The target is a DUF4326 domain-containing protein from Frankiaceae. Its site is a largely helical surface of nonpolar side chains, bordered by polar groups and loops.

Target sequence: MATTTSTLVRPPRVRLSRARGWRMPAGTIKVDRTTRWGNPFDYRQLGRVEAIRRYIAWINGEGPDERPGGRRVGMVSRAWVLGHLPVLAGHPLACWCPPSTPGGPPICHADVLLDLANPGGGP

The binder is a nanobody with this starting sequence: QLQLVESGGGLVQAGGSLRLSCTASGSANLMGWFRQGPGKEREFVAVINWNSGNTYYVDSVKGRFTISRDNAKNTLYLQMNSLKSEDTAVYYCAAFNVTLRRAYAYWGKGTRVTVSS

This is the structural model for those sequences.
């Protein structure tokens, strides 16, 4: 019996907004620093380039598994994030960072999470 | 495109041991083992940073499971000792290449481990 697998378009990265009337699209999962998905490296202190650089090194296995997350989150865990990637598959992911330039480097950990959670769209 | 092939799964009695292998067709920054038990979501087991050899384990397997690598054979191992019925799952090899340009995740098809009481 052949297994049927549809090729899904990579879900969009959504930018959170406080603008009047803005609503998060249905099915979107928030991955900002108020959640366990958040980048433990705060771009407000480090700048976006350094924050994403450190995130990438961390998610690749460098440094301690747990690091302080955002306010009220406590520690965030690389192992938890990697282990729960299936929860994110197929969902748009929302964060405060501006959108990445098409074809340019990611500037937000949400772009990394989208790629990791949706591997069918890879090379 | 990275290919991952697991082997070594099987039926084993509680308290027993198994060694899983995963052969990769290329290199990755981070490799690891995940598992999915009956009716459960896929969960993390262990990871190894391929270059440094640094490892991390989920608490429930610490002291019982050992992840290791053989760079020459491009092969990842999971030595599973003191197996418990709760370790029954399909075990998946995973590889992650995360760069400033793009992140990739690769998954094997899995190898079944059944721990009988």
């Amino acid at each position: 019996m052949a297994t049927t697998t549809s090729t899904l378009v990579r879900p969009p990265r959504v930018r959170l907004s406080r603008a009047r009337g803005w609503r998060m699209p249905a099915g979107t999962i928030k991955v900002d620093r108020t959640t366990r998905w958040g980048n433990p490296f705060d771009y407000r202190q480090l700048g976006r380039v350094e924050a994403i650089r450190r995130y990438i090194a961390w998610i690749n296995g460098e440094g301690p598994d747990e690091r302080p997350g955002g306010r009220r989150v406590g520690m965030v865990s690389r192992a938890w994030v990697l282990g729960h990637l299936p929860v994110l598959a197929g969902h748009p992911l929302a964060c405060w960072c501006p959108p990445s330039t098409p074809g340019g480097p990611p500037i937000c950990h949400a772009d990394v999470l989208l790629d990791l959670a949706n591997p069918g769209g890879g090379p | 495109q990275l290919q991952l092939v697991e082997s070594g799964g099987g039926l084993v009695q509680a308290g027993g041991s198994l060694r899983l292998s995963c052969t990769a067709s290329g290199s990755a920054n981070l490799m690891g083992w995940f598992r999915q038990g009956p009716g459960k979501e896929r969960e993390f087991v262990a990871v190894i940073n391929w270059n440094s050899g640094n490892t991390y384990y989920v608490d429930s397997v610490k002291g019982r499971f050992t992840i290791s690598r053989d760079n020459a054979k491009n092969t990842l191992y999971l030595q599973m000792n003191s197996l418990k019925s709760e370790d029954t799952a399909v075990y998946y090899c995973a590889a992650f290449n995360v760069t400033l340009r793009r992140a990739y995740a690769y998954w094997g098809k899995g190898t079944r481990v059944t721990v009988s009481s």

Numbering runs sequentially along each chain, and residues are the binder's unless identified as the target's. All structures and binding effects here are computed, not measured.

At the start, F96, V98, A103 and A105 gather around target L116, while F34, F44 and Y56 lie along the target helix carrying A79, L82 and G83.

Trial 1 makes N51S, S52D and A105S. Of the old residues, only A105 has a steady contact, with target L116. Predicted binding goes up relative to the start. S105 keeps that packing and hydrogen-bonds to the same residue's backbone, while N49 gains a bond to the backbone of target G61. The added hydroxyl plausibly helps, though its effect is not isolated. All three substitutions are carried forward.

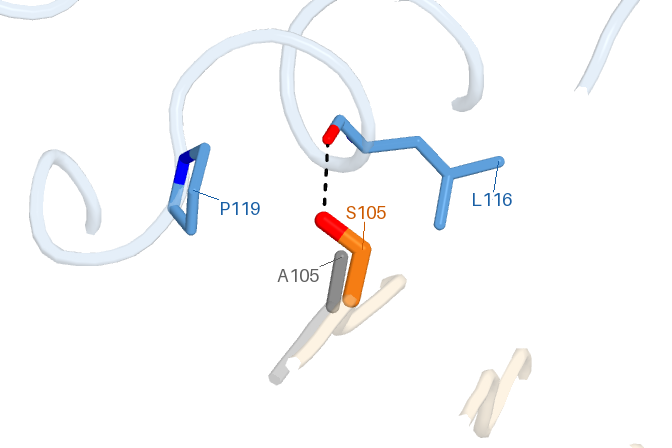
A105S beside target L116 and P119, with the old side chain gray, the new one orange and target residues blue. Only one of the repeated predictions is pictured each time, with dashes for its possible hydrogen bonds; some don't hold up in repeat predictions, and the text doesn't count them.

Trial 2 makes N49Y and S105F, replacing the side chains bonded to the target backbone at G61 and L116. The predicted result is far worse than the best design so far. Both rings find packing, and Y49 bonds to target R78, but both backbone bonds disappear. Extra bulk seems a poor exchange for them.

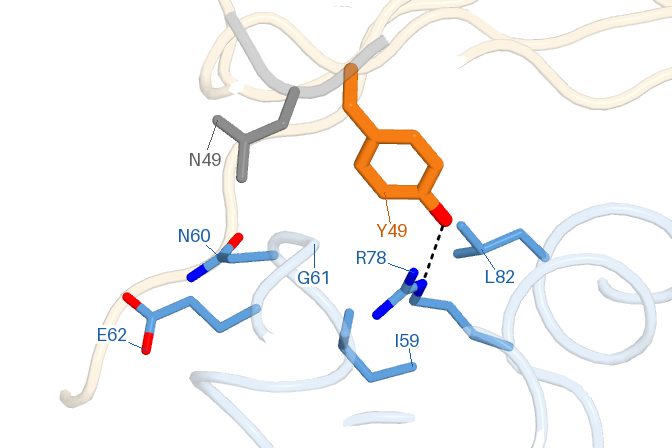
N49Y with target N60, G61 and R78.

Trial 3 makes L100T and A103H. L100 grazes target I56, while A103 rests on target V112 and L116 and bonds through its backbone to target D115. Predicted affinity is reduced. H103 reaches target P106 but loses the bond, perhaps because its ring displaces the loop.

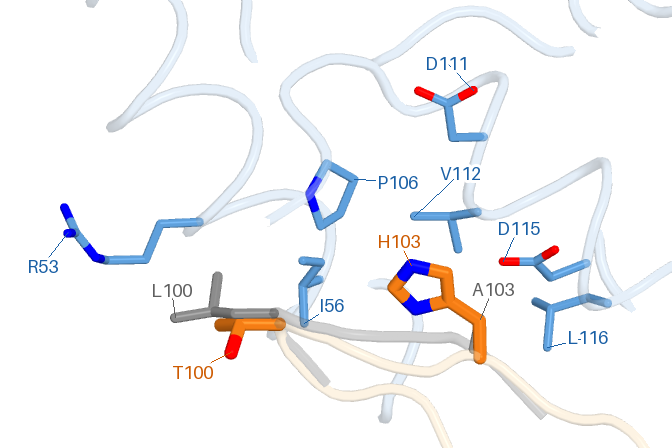
A103H and L100T with target I56, P106, V112 and D115.

Trial 4 makes V98I and R102G. V98 nestles among target I56, I59, N60, V112 and L116, whereas R102 only brushes target D115 and the target's tail. Computed binding goes down. I98 keeps its backbone bond to target N60 but no longer packs against it or target V112. The larger side chain may fit less well, and glycine may loosen the loop.

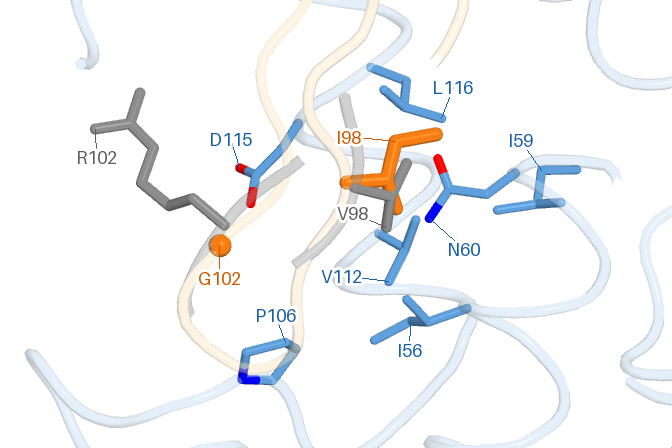
V98I and R102G with target I56, I59, N60, V112 and L116.

Trial 5 makes F96R and S105E. F96 lies against target L82, and S105 bonds to target L116. In short, the prediction is far worse. No reliable binding pose emerges, possibly because burying charges against leucines is costly.

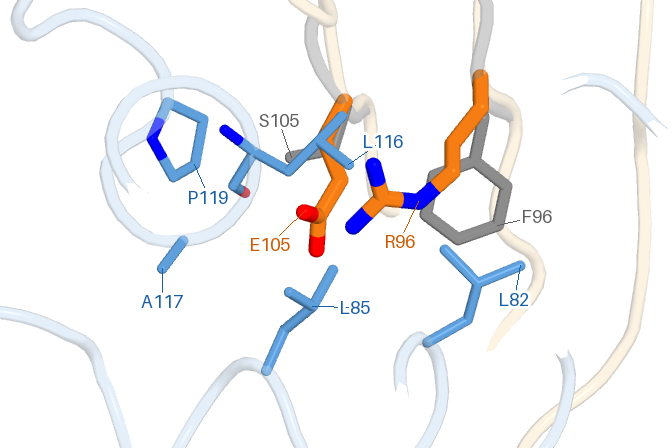
F96R and S105E, laid onto the earlier design's pose, with target L82, L85 and L116.

Trial 6 makes N29D, V98L and T99I. N29 and the V98 backbone both bond to target N60, and T99 skims target I56. Expected affinity is greatly reduced, and the binder's placement is uncertain. Leucine may not match the space valine fills, but the other substitutions could also be responsible.

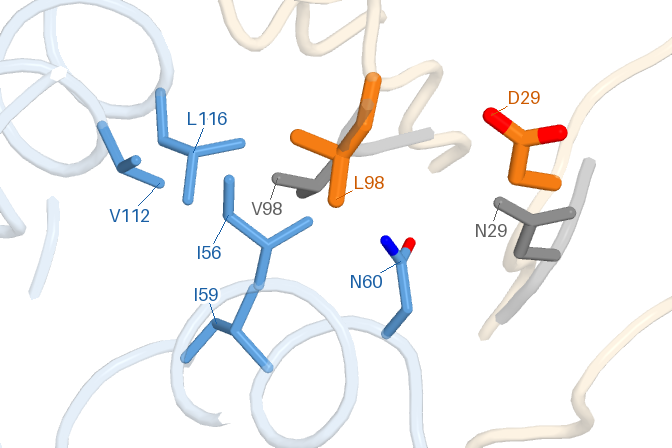
V98L and N29D with target I56, I59 and N60.

Trial 7 makes N29E, V98P and R101I, changing the same two partners of target N60 and an arginine that grazes target P106. Predicted binding falls sharply, with no dependable pose. Proline lacks a backbone NH and restricts the chain, so it may distort the loop.

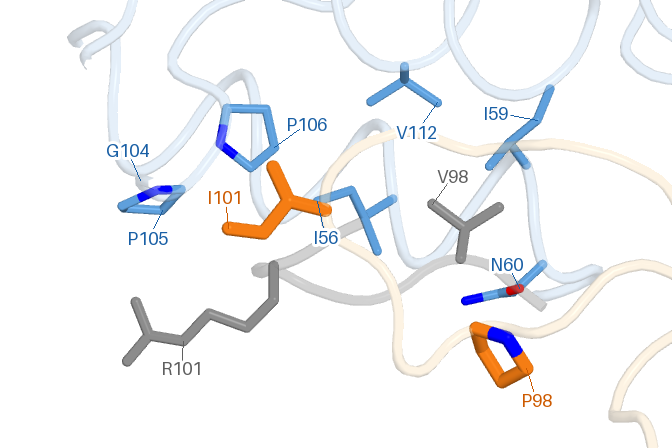
V98P and R101I, laid onto the earlier design's pose, with target I56, N60 and P106.

Trial 8 makes L30D and R102F. L30 lightly touches target I59, R78 and L82, among others, and R102 brushes target D115. The computed verdict is far worse. Without a trustworthy pose, contacts cannot explain why.

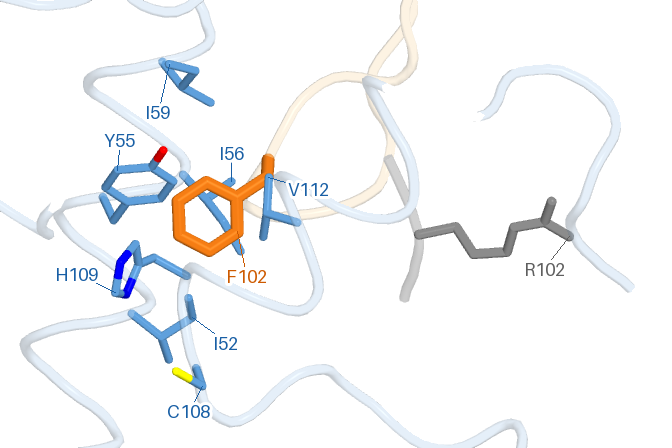
R102F, laid onto the earlier design's pose, with target Y55, I56 and V112.

Trial 9 makes A28S, N49S and N97F. A28 has no steady contact, N49 bonds to target G61, and N97 grazes target N60. Modelled affinity is reduced. S49 loses the bond, perhaps for lack of reach, and N29 loses its own to target N60.

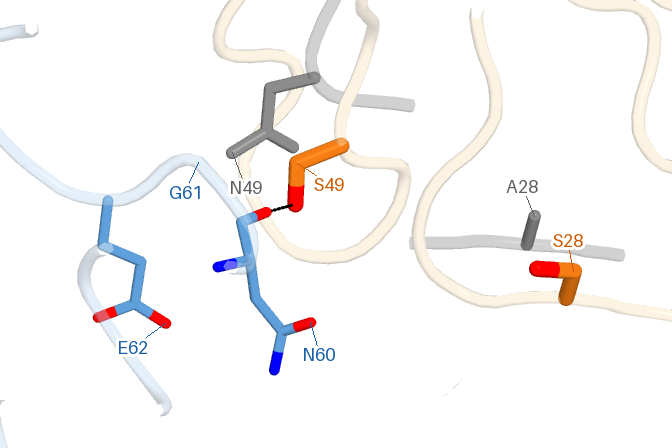
N49S and A28S with target N60, G61 and E62.

Trial 10 makes F96I, R101A and Y104M. F96 rests on target L82, while R101 and Y104 skim target P106 and L116, respectively. Predicted binding drops steeply. I96 packs against target L82 and L116, but A103 loses its backbone bond to target D115, suggesting that the loop sits differently.

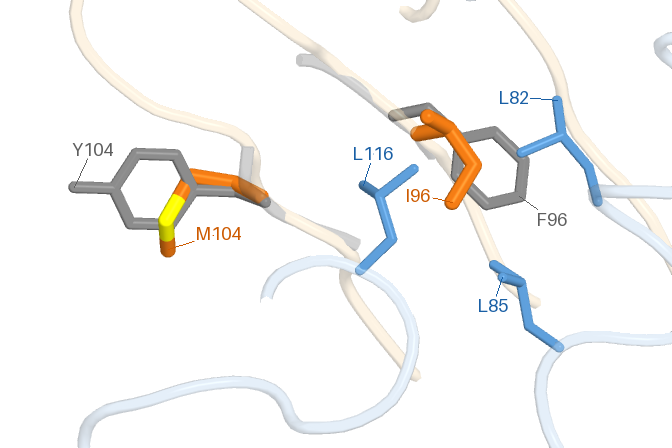
F96I and Y104M with target L82, L85 and L116.

Trial 11 makes N97Y and R101Y, at residues that only graze target N60 and P106, respectively. In a word, the prediction is better. Y97 stays marginal, but Y101 lies against target G104 and P105, and L30 settles onto target G61, R78 and L82. A ring suits a glycine and proline surface, and these gains may outweigh the contacts lost by N29 and F34. Both substitutions join the best design so far.

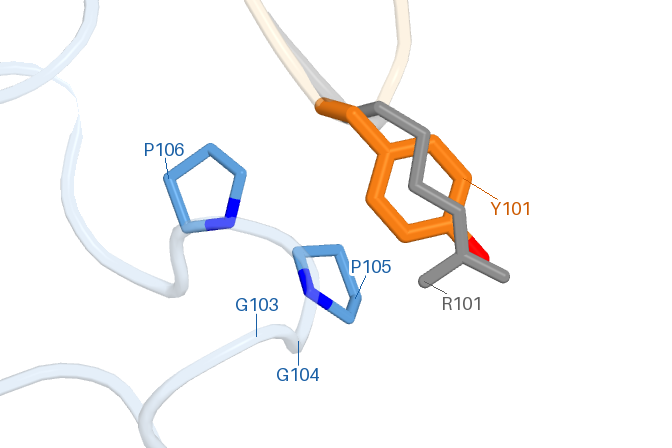
R101Y with target G103, G104, P105 and P106.

Trial 12 makes L30Y, Y101R and S105R. L30 contacts target N60, G61, R78 and L82, Y101 covers target G104 and P105, and S105 bonds to target L116. Predicted affinity is much reduced. Y30 and R105 add hydrogen bonds, to target R78 and the target A117 backbone, but R101 scarcely meets the target loop. Lost ring packing or added bulk may cost more than the bonds return.

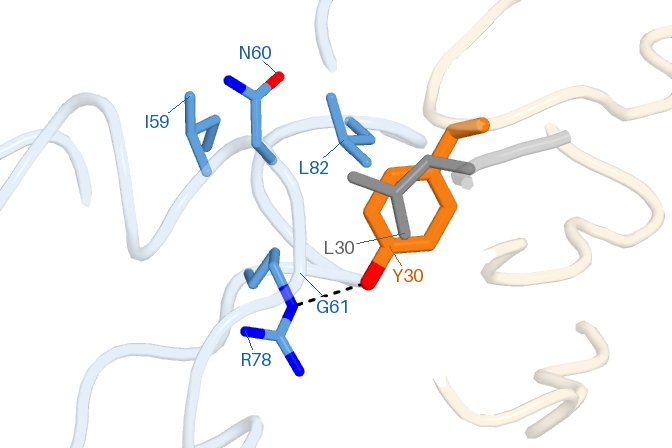
L30Y with target N60, G61, R78 and L82.

Trial 13 makes N49S and S105A, at the side chains bonded to target G61 and L116. Computed binding is far below that of the best design so far. A105 still packs, but both hydrogen bonds vanish, which probably contributes to the loss.

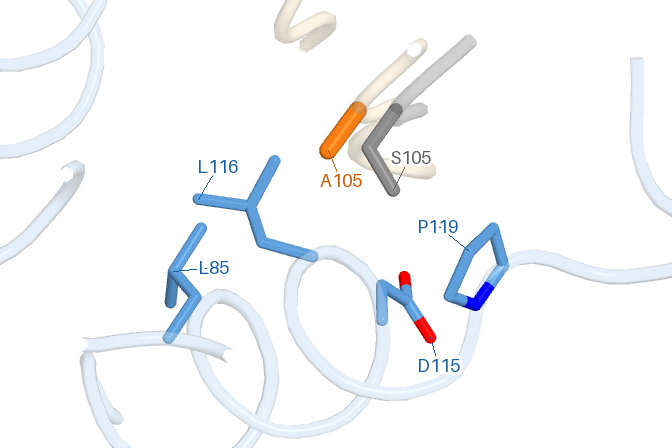
S105A with target L85, D115, L116 and P119.

Trial 14 makes F96I and Y97N. F96 spans target L82 and L85, and Y97 brushes target N60. The prediction is far worse. I96 contacts target L116 instead, and the binder shifts. Since earlier designs accommodate N97, the missing phenyl ring is the likelier cause.

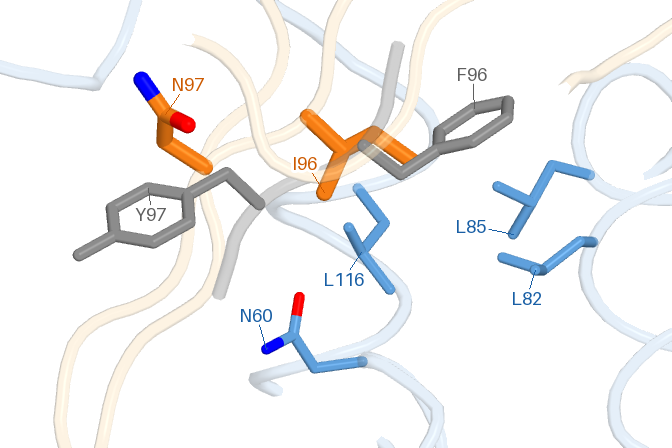
F96I and Y97N with target N60, L82, L85 and L116.

Trial 15 makes A28S, N49S and S105A. A28 has no steady partner, while N49 and S105 bond to the target backbone. Expected affinity is greatly reduced. S49 keeps the bond to target G61 this time, but A105 cannot bond to target L116, and L30 loses packing. Together with trial 13, this suggests that the S105 hydroxyl matters.

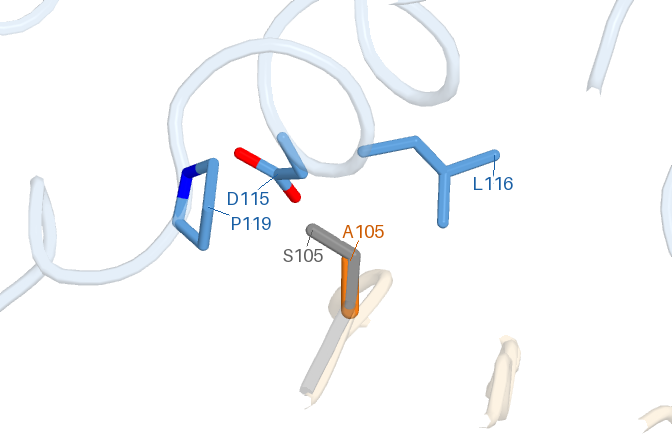
S105A with target D115, L116 and P119.

Trial 16 makes N49E and Y97F. N49 bonds to target G61, and Y97 skims target N60. Modelled binding goes far down. E49 forms a salt bridge with target R78 but sits near the like charge of target D65, and the pose moves. Repulsion and the lost backbone bond may outweigh the bridge.

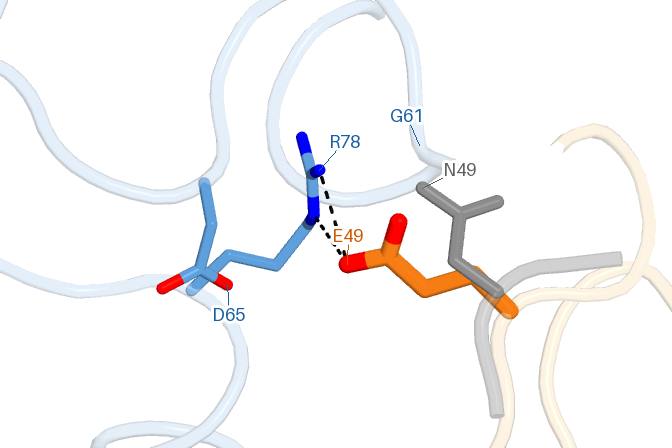
N49E with target G61, D65 and R78.

Trial 17 makes A28S and W50S, at residues with no steady target contact. Predicted affinity is improved. Neither serine gains a contact, and L30 loses one with target G61, so the contacts do not explain the result. Both substitutions are carried forward.

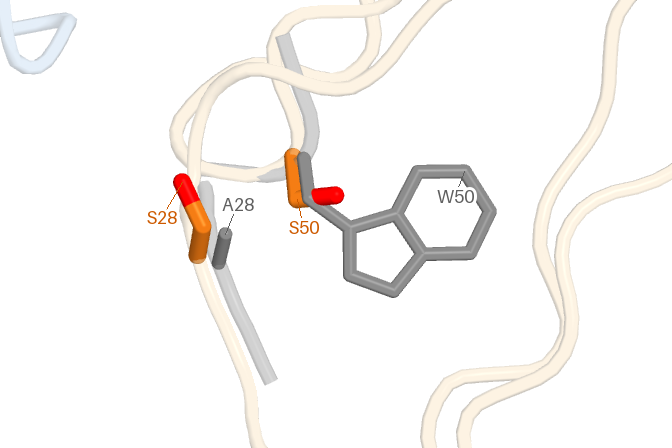
A28S and W50S, with no target residue close enough to draw.

Trial 18 makes F96V and Y104W. F96 rests on target L82 and L85, and Y104 grazes target L116. The computed verdict is far worse. W104 remains peripheral, while V96 moves to target L116 and the pose shifts. As in trial 14, a smaller, branched side chain seems unable to replace the ring.

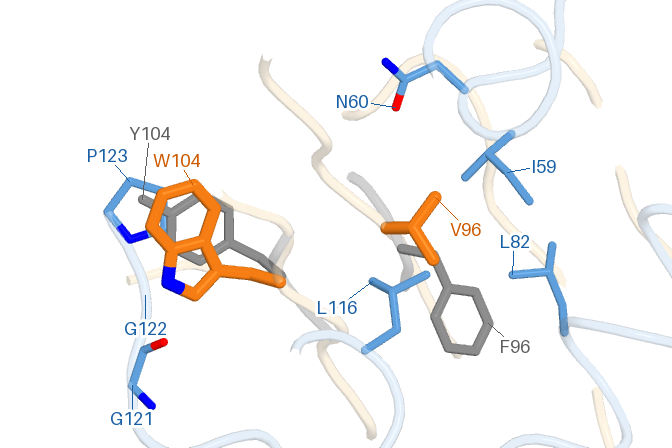
F96V and Y104W with target L82, L116 and P123.

The best design overall comes from trial 17 and is predicted to bind far better than the start. It carries A28S, W50S, N51S, S52D, N97Y, R101Y and A105S.

Final sequence: QLQLVESGGGLVQAGGSLRLSCTASGSSNLMGWFRQGPGKEREFVAVINSSDGNTYYVDSVKGRFTISRDNAKNTLYLQMNSLKSEDTAVYYCAAFYVTLYRAYSYWGKGTRVTVSS

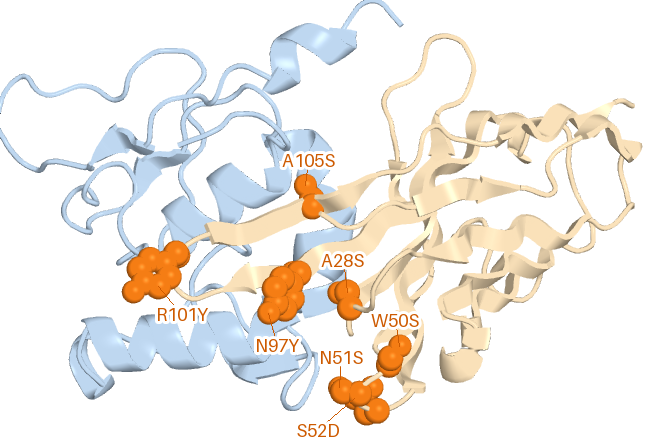
The final complex, with the target pale blue, the binder pale orange and side chains that differ from the start as orange spheres.

The predictions favor a closely fitted nonpolar center: phenylalanine at binder position 96 against target L82 and L85, valine at 98 among target I56, I59, V112 and L116, and a small alanine at 103. The backbones of V98 and A103 bond to target N60 and D115. Around this center, they favor compact, neutral polar side chains that bond to the target backbone, with N49 and S51 at target G61, and S105 at target L116. At the edges, L30 packs against target R78 and L82, and Y101 lays a ring on target G104 and P105.

Because every trial combines substitutions, these preferences are inferences. The predictions argue against charges at binder positions 49, 96 and 105, bulk at 49, 103 and 105, reshaping V98, shrinking N49 or F96, and removing the S105 hydroxyl. A new hydrogen bond or salt bridge is not expected to be enough when it comes at the cost of this fit.